Interviewer: The target is an acylphosphatase from Sphingomonas, with this sequence: MAAHRIIVTGKVQGVGYRNWTVTRARVLGITGYVRNSGKSVEVVVSGDDAEVEKMIQLLHEGPALARVDNVEIHAANDARLKGFTKRLGA

The starting minibinder is: QNPLFGVPFNEGFYDDFPDRLAKISDEDARQFIAQTTPEQTAQMIQAIEEAKIEDERDRRKLARVLRRLRRRLRRQQ

Here is the predicted structure of the unmutated complex.
């Protein structure tokens, strides 16, 4: 099971995006984390392919205060994380 | 106004709170949390508890603030 690292750009910090992401990921049974990274949001996800695909679609939406401009998907190595957590940014 | 952020106490504020708290002085944090309502205090506690803090300095800083918030909440009850 491969992990994905997803970079979300736009008006996505200070708008509740991370908490929104945690809620949706947990409902879908996805493991990983979300954090602020520079001006972007980084999301690492692992789980069932169908649920990960749904999660990626949700990441294009975001909470009401957000404006999502782009969602970039990359391969990642952290597939074995337990649960889904919010991390402090870098 | 909210001295930490200048924004209303909304979803974005609580999402950002642990990040911003890690970056301000202990004195500024102390002055801010001395004025919170019971509901605000509880929400701030929850925000810190839900964040995974990997940097040891940040963890120690937020642990100090968390203890103050918990003490304040107990007095408010």
């Amino acid at each position: 099971m491969a992990a994905h690292r997803i970079i979300v750009t736009g008006k996505v910090q200070g708008v509740g995006y991370r908490n929104w992401t945690v809620t949706r990921a947990r409902v879908l049974g996805i493991t990983g984390y979300v954090r602020n990274s520079g001006k972007s949001v980084e999301v690492v996800v692992s789980g069932d392919d169908a649920e990960v695909e749904k999660m990626i679609q949700l990441l294009h939406e975001g909470p009401a205060l957000a404006r999502v401009d782009n969602v970039e998907i990359h391969a990642a190595n952290d597939a074995r994380l337990k649960g889904f957590t919010k991390r402090l940014g870098a | 106004q909210n001295p930490l952020f200048g924004v209303p106490f909304n979803e974005g504020f609580y999402d950002d709170f642990p990040d911003r708290l890690a970056k301000i002085s202990d004195e500024d944090a102390r002055q801010f949390i001395a004025q919170t309502t019971p509901e605000q205090t509880a929400q701030m506690i929850q925000a810190i508890e839900e964040a995974k803090i990997e940097d040891e300095r940040d963890r120690r800083k937020l642990a100090r603030v968390l203890r103050r918030l918990r003490r304040r909440l107990r007095r408010q009850q």

All structures and binding outcomes here are predictions from modelled complexes, not measurements.

What does Tyr14→Gln do in the binder?

Designer: The modelled interaction gets much weaker. Tyr14, in the binder's first helix, only grazes the target's Asn19 and Lys86, yet the mutant has no reliable placement on the target. Such light contacts don't explain the loss, though the ring may support the binder's own structure.

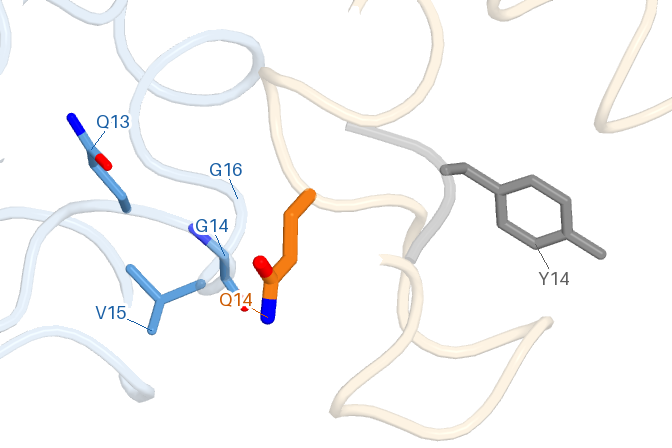
Tyr14→Gln is overlaid on the parent's pose near target Gln13 to Gly16, with the old side chain gray, the new one orange and target residues blue. The close-ups each come from a single predicted structure, whose polar contacts are dashed; the text goes by what most predictions agree on, which may be fewer bonds.

Interviewer: What about Glu54→Val?

Designer: It is predicted to impair binding. This loop glutamate forms a salt bridge with the target's Arg87, which valine cannot make. The mutant's binding geometry is uncertain, but the missing charge is a plausible cause.

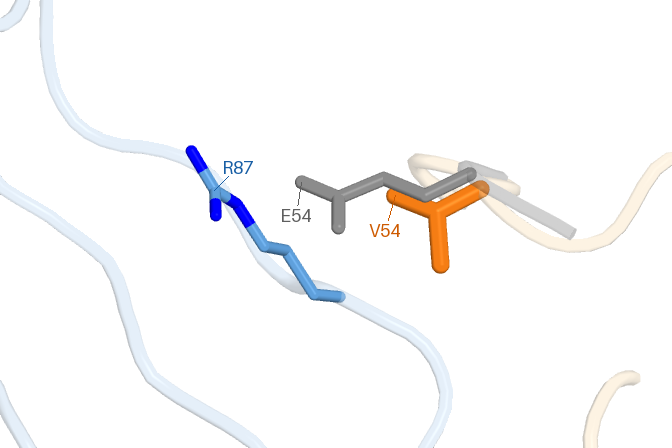
Glu54→Val is shown with target Arg87.

Interviewer: And Asp58→Phe, in the fourth helix?

Designer: The modelled interface deteriorates, so the starting design remains the parent sequence. Asp58 has no consistent contact with the target, and the mutant cannot be placed with confidence, which leaves the result unexplained.

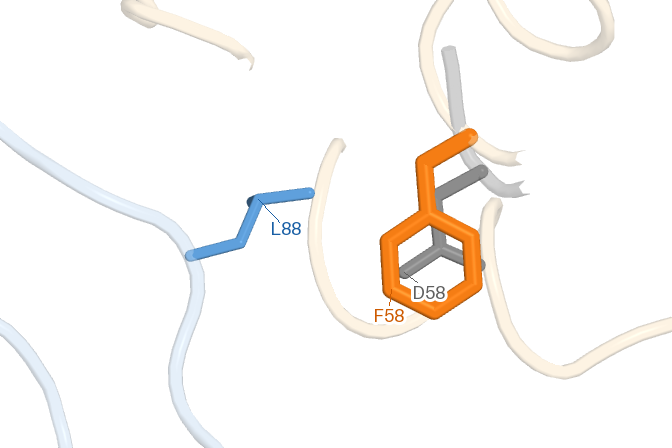
Asp58→Phe is shown with target Leu88.

Interviewer: How does Ala51→Gln fare?

Designer: This mutant is predicted to bind more tightly and becomes the parent sequence. The loop alanine only brushes the target's Lys86 and Leu88, whereas the longer glutamine rests against both. Elsewhere, binder Asp15 gains a hydrogen bond to the backbone of target Asn19, and binder Asp16 and Asp19 gain hydrogen bonds to target Asn36. Fuller packing at the loop may help seat the first helix.

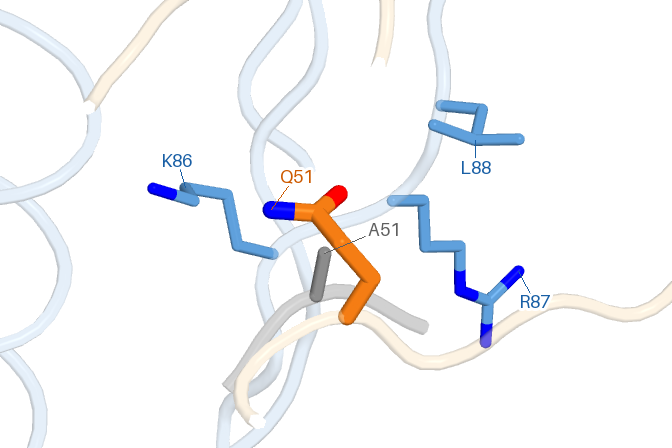
Ala51→Gln appears beside target Lys86, Arg87 and Leu88.

Interviewer: What happens with Gln51→Thr at the same position?

Designer: The modelled interface improves greatly, and threonine is carried forward. It sits against target Arg87 and Leu88, where glutamine met Lys86 and Leu88. Binder Asp19 loses its bond to target Asn36, but binder Lys52 gains a backbone-to-backbone hydrogen bond with target Leu88. Threonine is branched close to the backbone and favors extended conformations, which may help the two chains pair.

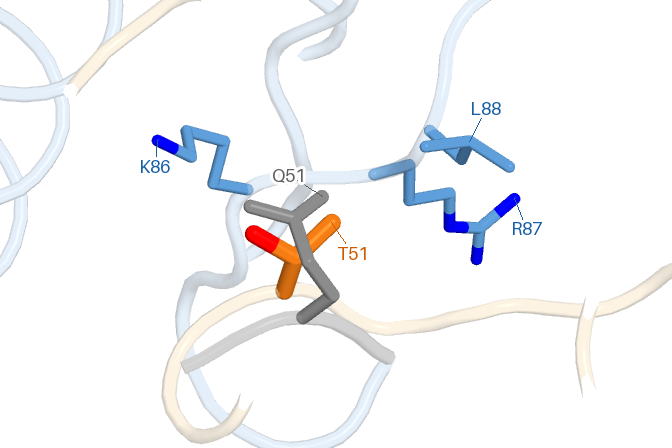
Gln51→Thr appears beside target Lys86, Arg87 and Leu88.

Interviewer: What does Tyr14→Glu do to this parent sequence?

Designer: It is predicted to destabilize the complex severely. Tyrosine's faint contact with target Lys86 disappears, binder Asp15 loses its backbone hydrogen bond to that lysine, and binder Asp19 no longer rests on target Leu88. With glutamine also faring badly, the aromatic ring seems to matter indirectly, perhaps by positioning the helix.

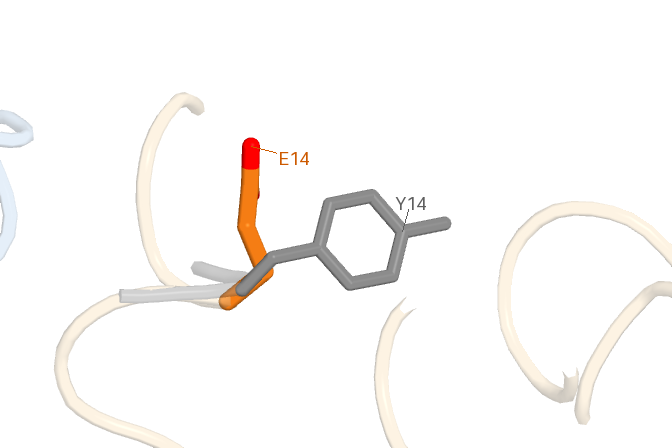
Tyr14→Glu is shown with no target residue near enough to draw.

Interviewer: And Asp19→Leu, further along that helix?

Designer: The mutant is predicted to bind far more weakly. On the target, the aspartate forms a salt bridge with Arg18, lies against Leu88 and hydrogen-bonds to the backbone of Gly89. Leucine can supply neither polar interaction, which may be why no dependable binding arrangement emerges.

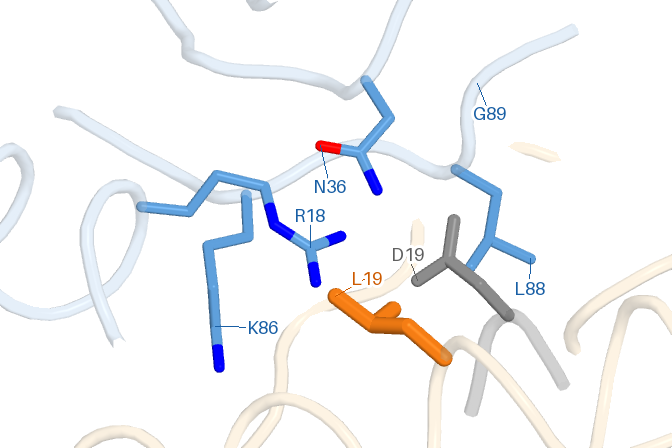
Asp19→Leu is shown among target Arg18, Asn36, Lys86, Leu88 and Gly89.

Interviewer: How about Asp16→Val?

Designer: The modelled interaction gets weaker. Asp16 has a salt bridge to target Arg18 and hydrogen bonds to target Asn36 and the Gly14 backbone, while valine merely skims those residues. Binder Asp15 also shifts its hydrogen bonds from the target backbone at Tyr17 and Arg18 to Gly14, Val15 and Gly16. Asp16 may therefore help hold its neighbor in place.

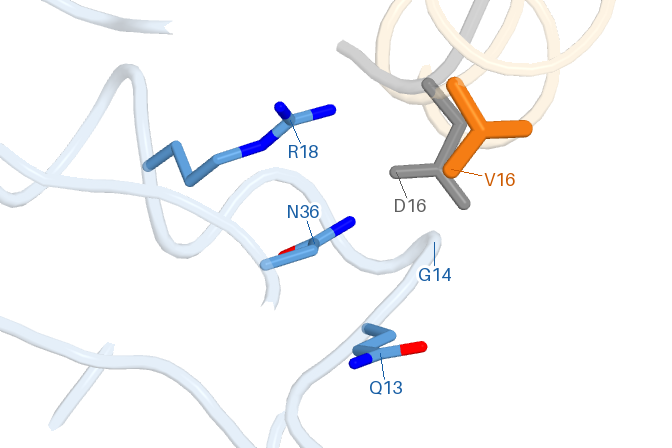
Asp16→Val is drawn with target Gln13, Gly14, Arg18 and Asn36.

Interviewer: What comes of the pair Asp19→Glu + Asp58→His?

Designer: The modelled interface deteriorates sharply. Glu19 keeps the contacts with target Arg18, Leu88 and Gly89, and His58 leans on target Leu88 as Asp58 now does. Binder Asp16 does lose its hydrogen bond to target Asn36, but that hardly explains so large a change, and neither mutation can be blamed alone.

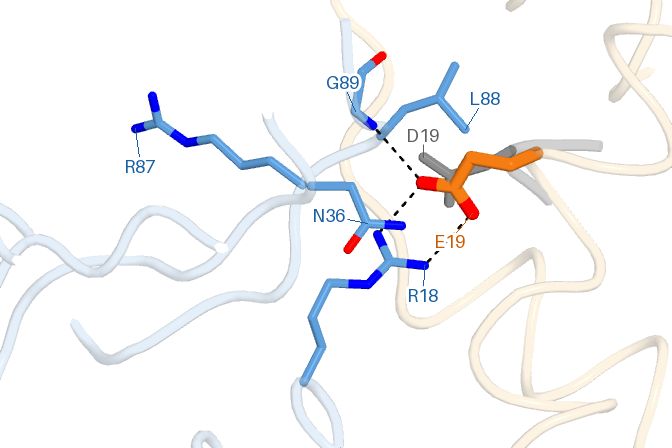
Asp19→Glu is drawn with target Arg18, Asn36, Arg87, Leu88 and Gly89.

Interviewer: And Pro18→Leu?

Designer: It is predicted to impair binding severely. This first-helix proline makes only glancing contact with target Leu88, and the mutant's position on the target is uncertain. Proline restricts the backbone, so its role may be to shape the stretch carrying the binder's aspartates.

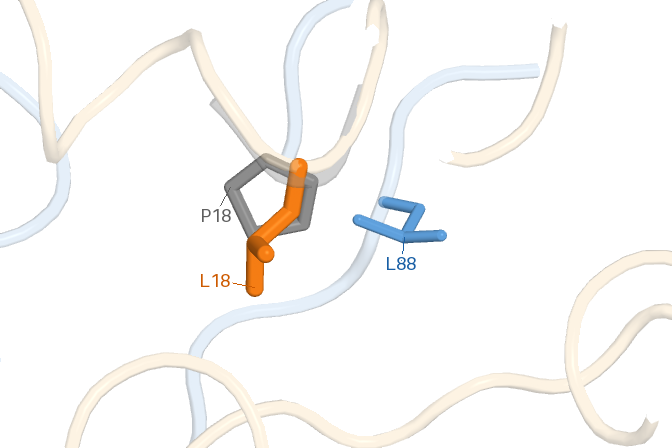
Pro18→Leu is shown with target Leu88.

Interviewer: What about Leu21→Ala + Lys52→Glu?

Designer: Together they are predicted to stabilize the complex, and both enter the parent sequence. Lys52 puts a positive charge near the target's positive Arg87. Glutamate makes a salt bridge there instead, adds packing and a hydrogen bond with target Thr85, and keeps the backbone pairing with Lys86 and Leu88. Binder position 21, in the first helix, has no lasting target contact either way. The charge reversal is the likelier cause, although no mutant isolates it.

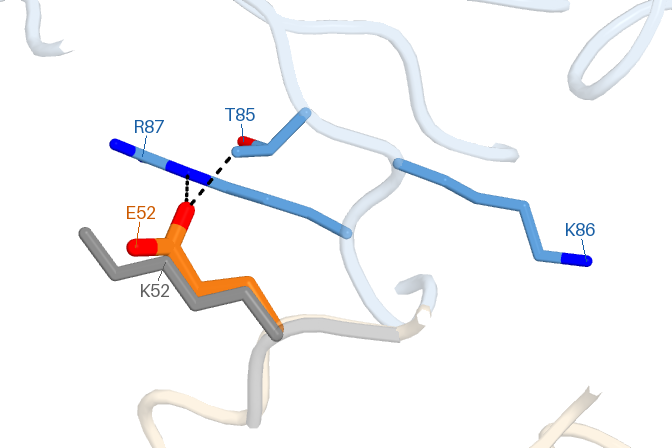
Lys52→Glu appears beside target Thr85, Lys86 and Arg87.

Interviewer: How does Leu62→Ile compare?

Designer: This mutant is predicted to bind more weakly. Both side chains reach from the fourth helix to target Leu88, so the contacts offer no clear reason. Isoleucine's branching may suit the helix less well.

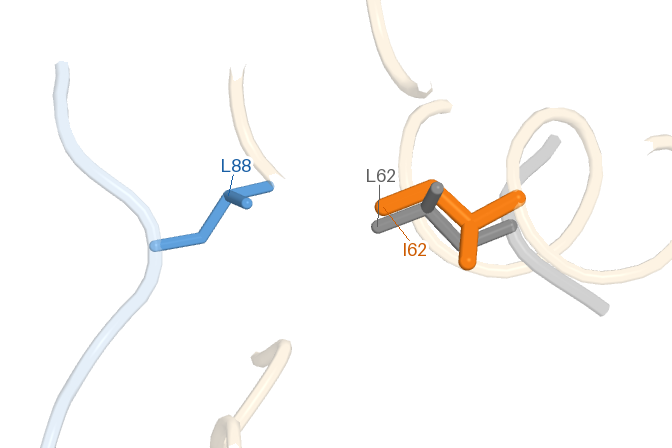
Leu62→Ile is shown with target Leu88.

Interviewer: Back in the loop, what does Thr51→Tyr do?

Designer: The modelled interaction gets much weaker. Tyrosine keeps the contacts with target Arg87 and Leu88, adds Lys86 and hydrogen-bonds to Arg18, while binder Ala22 now meets target Leu88. However, binder Glu52 loses its backbone pairing with that leucine, and binder Asp15 loses hydrogen bonds with target Tyr17 and Lys86. The bulky ring appears to gain its contacts at the expense of more valuable ones.

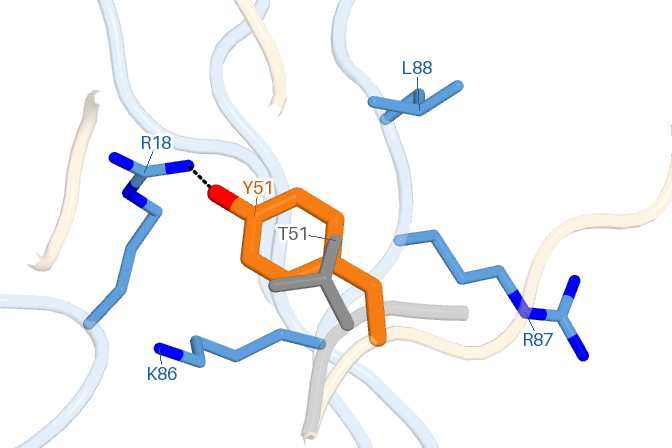
Thr51→Tyr is shown among target Arg18, Lys86, Arg87 and Leu88.

Interviewer: And Asp16→Asn + Pro18→Gly?

Designer: The pair is predicted to destabilize the complex greatly. Asn16 hydrogen-bonds to target Arg18 and Asn36, but lacks the aspartate's salt bridge and its contact with target Gly14. Gly18, like proline, scarcely reaches target Leu88. Lost charge and a looser backbone could both contribute, and their effects can't be separated.

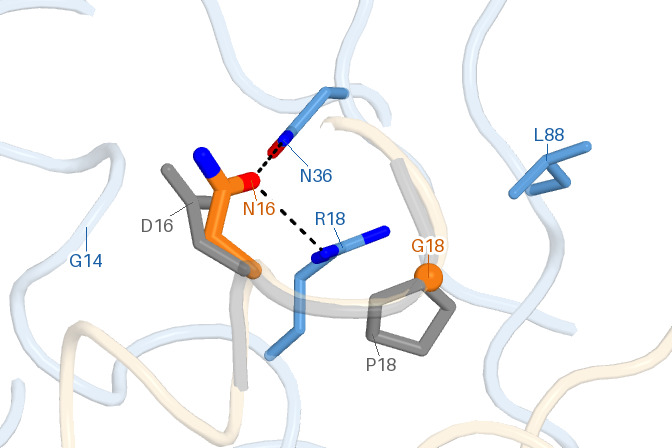
Asp16→Asn + Pro18→Gly is drawn with target Gly14, Arg18, Asn36 and Leu88.

Interviewer: What happens with Glu52→Asp?

Designer: The modelled interface deteriorates. Aspartate retains the salt bridge to target Arg87 and the backbone bond with Lys86, but loses the Thr85 contacts and the backbone bond with Leu88. Since the charge is the same, glutamate's extra reach seems to matter.

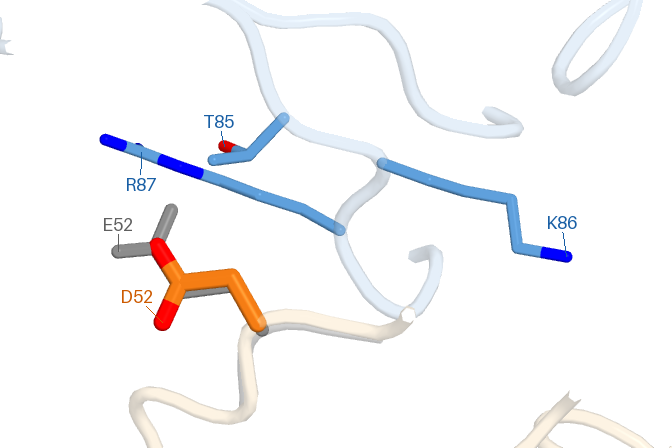
Glu52→Asp appears beside target Thr85, Lys86 and Arg87.

Interviewer: How about Gly12→Leu, in the first helix?

Designer: It is predicted to impair binding. Glycine lightly touches the target's loop at Gly14, Val15 and Gly16, and leucine settles against Val15. Binder Asp15 gains a hydrogen bond to target Asn19, but loses its contact with Gly16 and its bonds to the Tyr17 and Arg18 backbone. A large side chain here probably keeps that aspartate from seating fully.

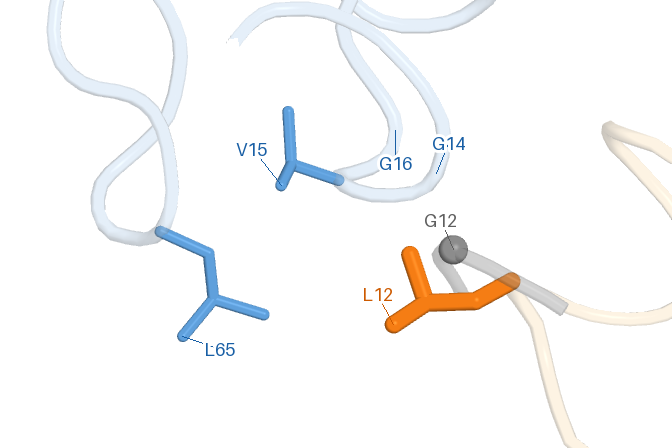
Gly12→Leu is shown among target Gly14, Val15, Gly16 and Leu65.

Interviewer: And Asp19→Gln?

Designer: The mutant is predicted to bind far more weakly, and its placement is unreliable. Glutamine can form hydrogen bonds but cannot replace the salt bridge to target Arg18. Taken with leucine and glutamate, this suggests that both charge and short length matter, though glutamate comes only alongside another mutation.

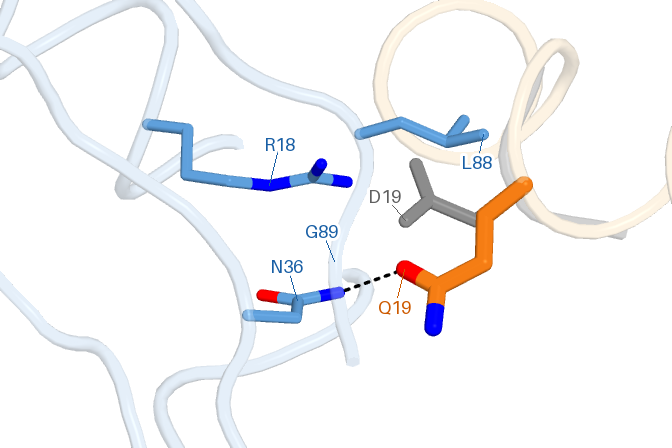
Asp19→Gln is drawn with target Arg18, Asn36, Leu88 and Gly89.

Interviewer: What does Asp16→Glu do?

Designer: The modelled interaction is essentially unchanged, and the parent sequence keeps aspartate. Glutamate preserves the contacts with target Gly14, Arg18 and Asn36, salt bridge included, and adds a hydrogen bond to the Gly14 backbone. Charge appears to count for more than length here.

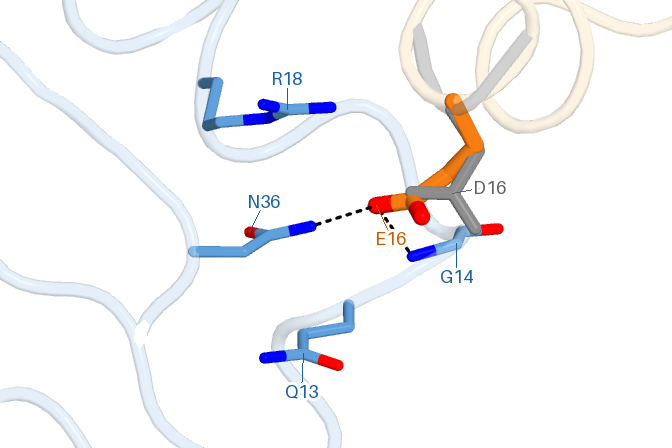
Asp16→Glu is drawn with target Gln13, Gly14, Arg18 and Asn36.

Interviewer: Which design comes out best overall?

Designer: The one carrying Leu21→Ala + Ala51→Thr + Lys52→Glu, which is predicted to bind far more tightly than the start and has a confidently modelled interface. Its sequence is: QNPLFGVPFNEGFYDDFPDRAAKISDEDARQFIAQTTPEQTAQMIQAIEETEIEDERDRRKLARVLRRLRRRLRRQQ

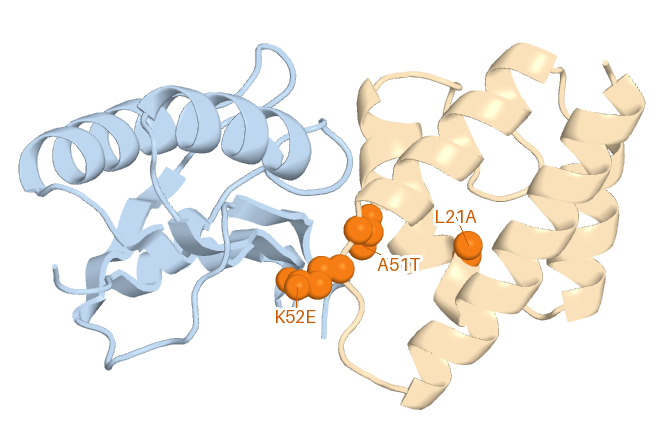
The final complex is shown with the target pale blue, the binder pale orange and the side chains that differ from the start as orange spheres.

Interviewer: So what does this target want from a binder?

Designer: The predictions favor two acidic patches. In the first helix, binder Asp15, Asp16 and Asp19 gather around the target's Arg18. Asp15 also forms a salt bridge with target Lys86 and hydrogen-bonds to the Tyr17 and Arg18 backbone, although no mutant tests it directly. Position 16 accepts either acid, while position 19 does best with aspartate.

The other patch is the binder loop that runs along target Thr85 to Leu88. It does best with a compact threonine at 51 and glutamates at 52 and 54 facing target Arg87, with the backbone pairing at 52 intact. Binder Ile53, Asp58 and Leu62 help surround target Leu88.

The predictions also favor keeping the binder's Gly12, Tyr14 and Pro18, however little they touch the target. They argue against removing the interface's negative charges, shortening Glu52, swapping Leu62 for isoleucine, or placing leucine at 12 or tyrosine at 51, where added bulk comes with lost hydrogen bonds to the target's backbone.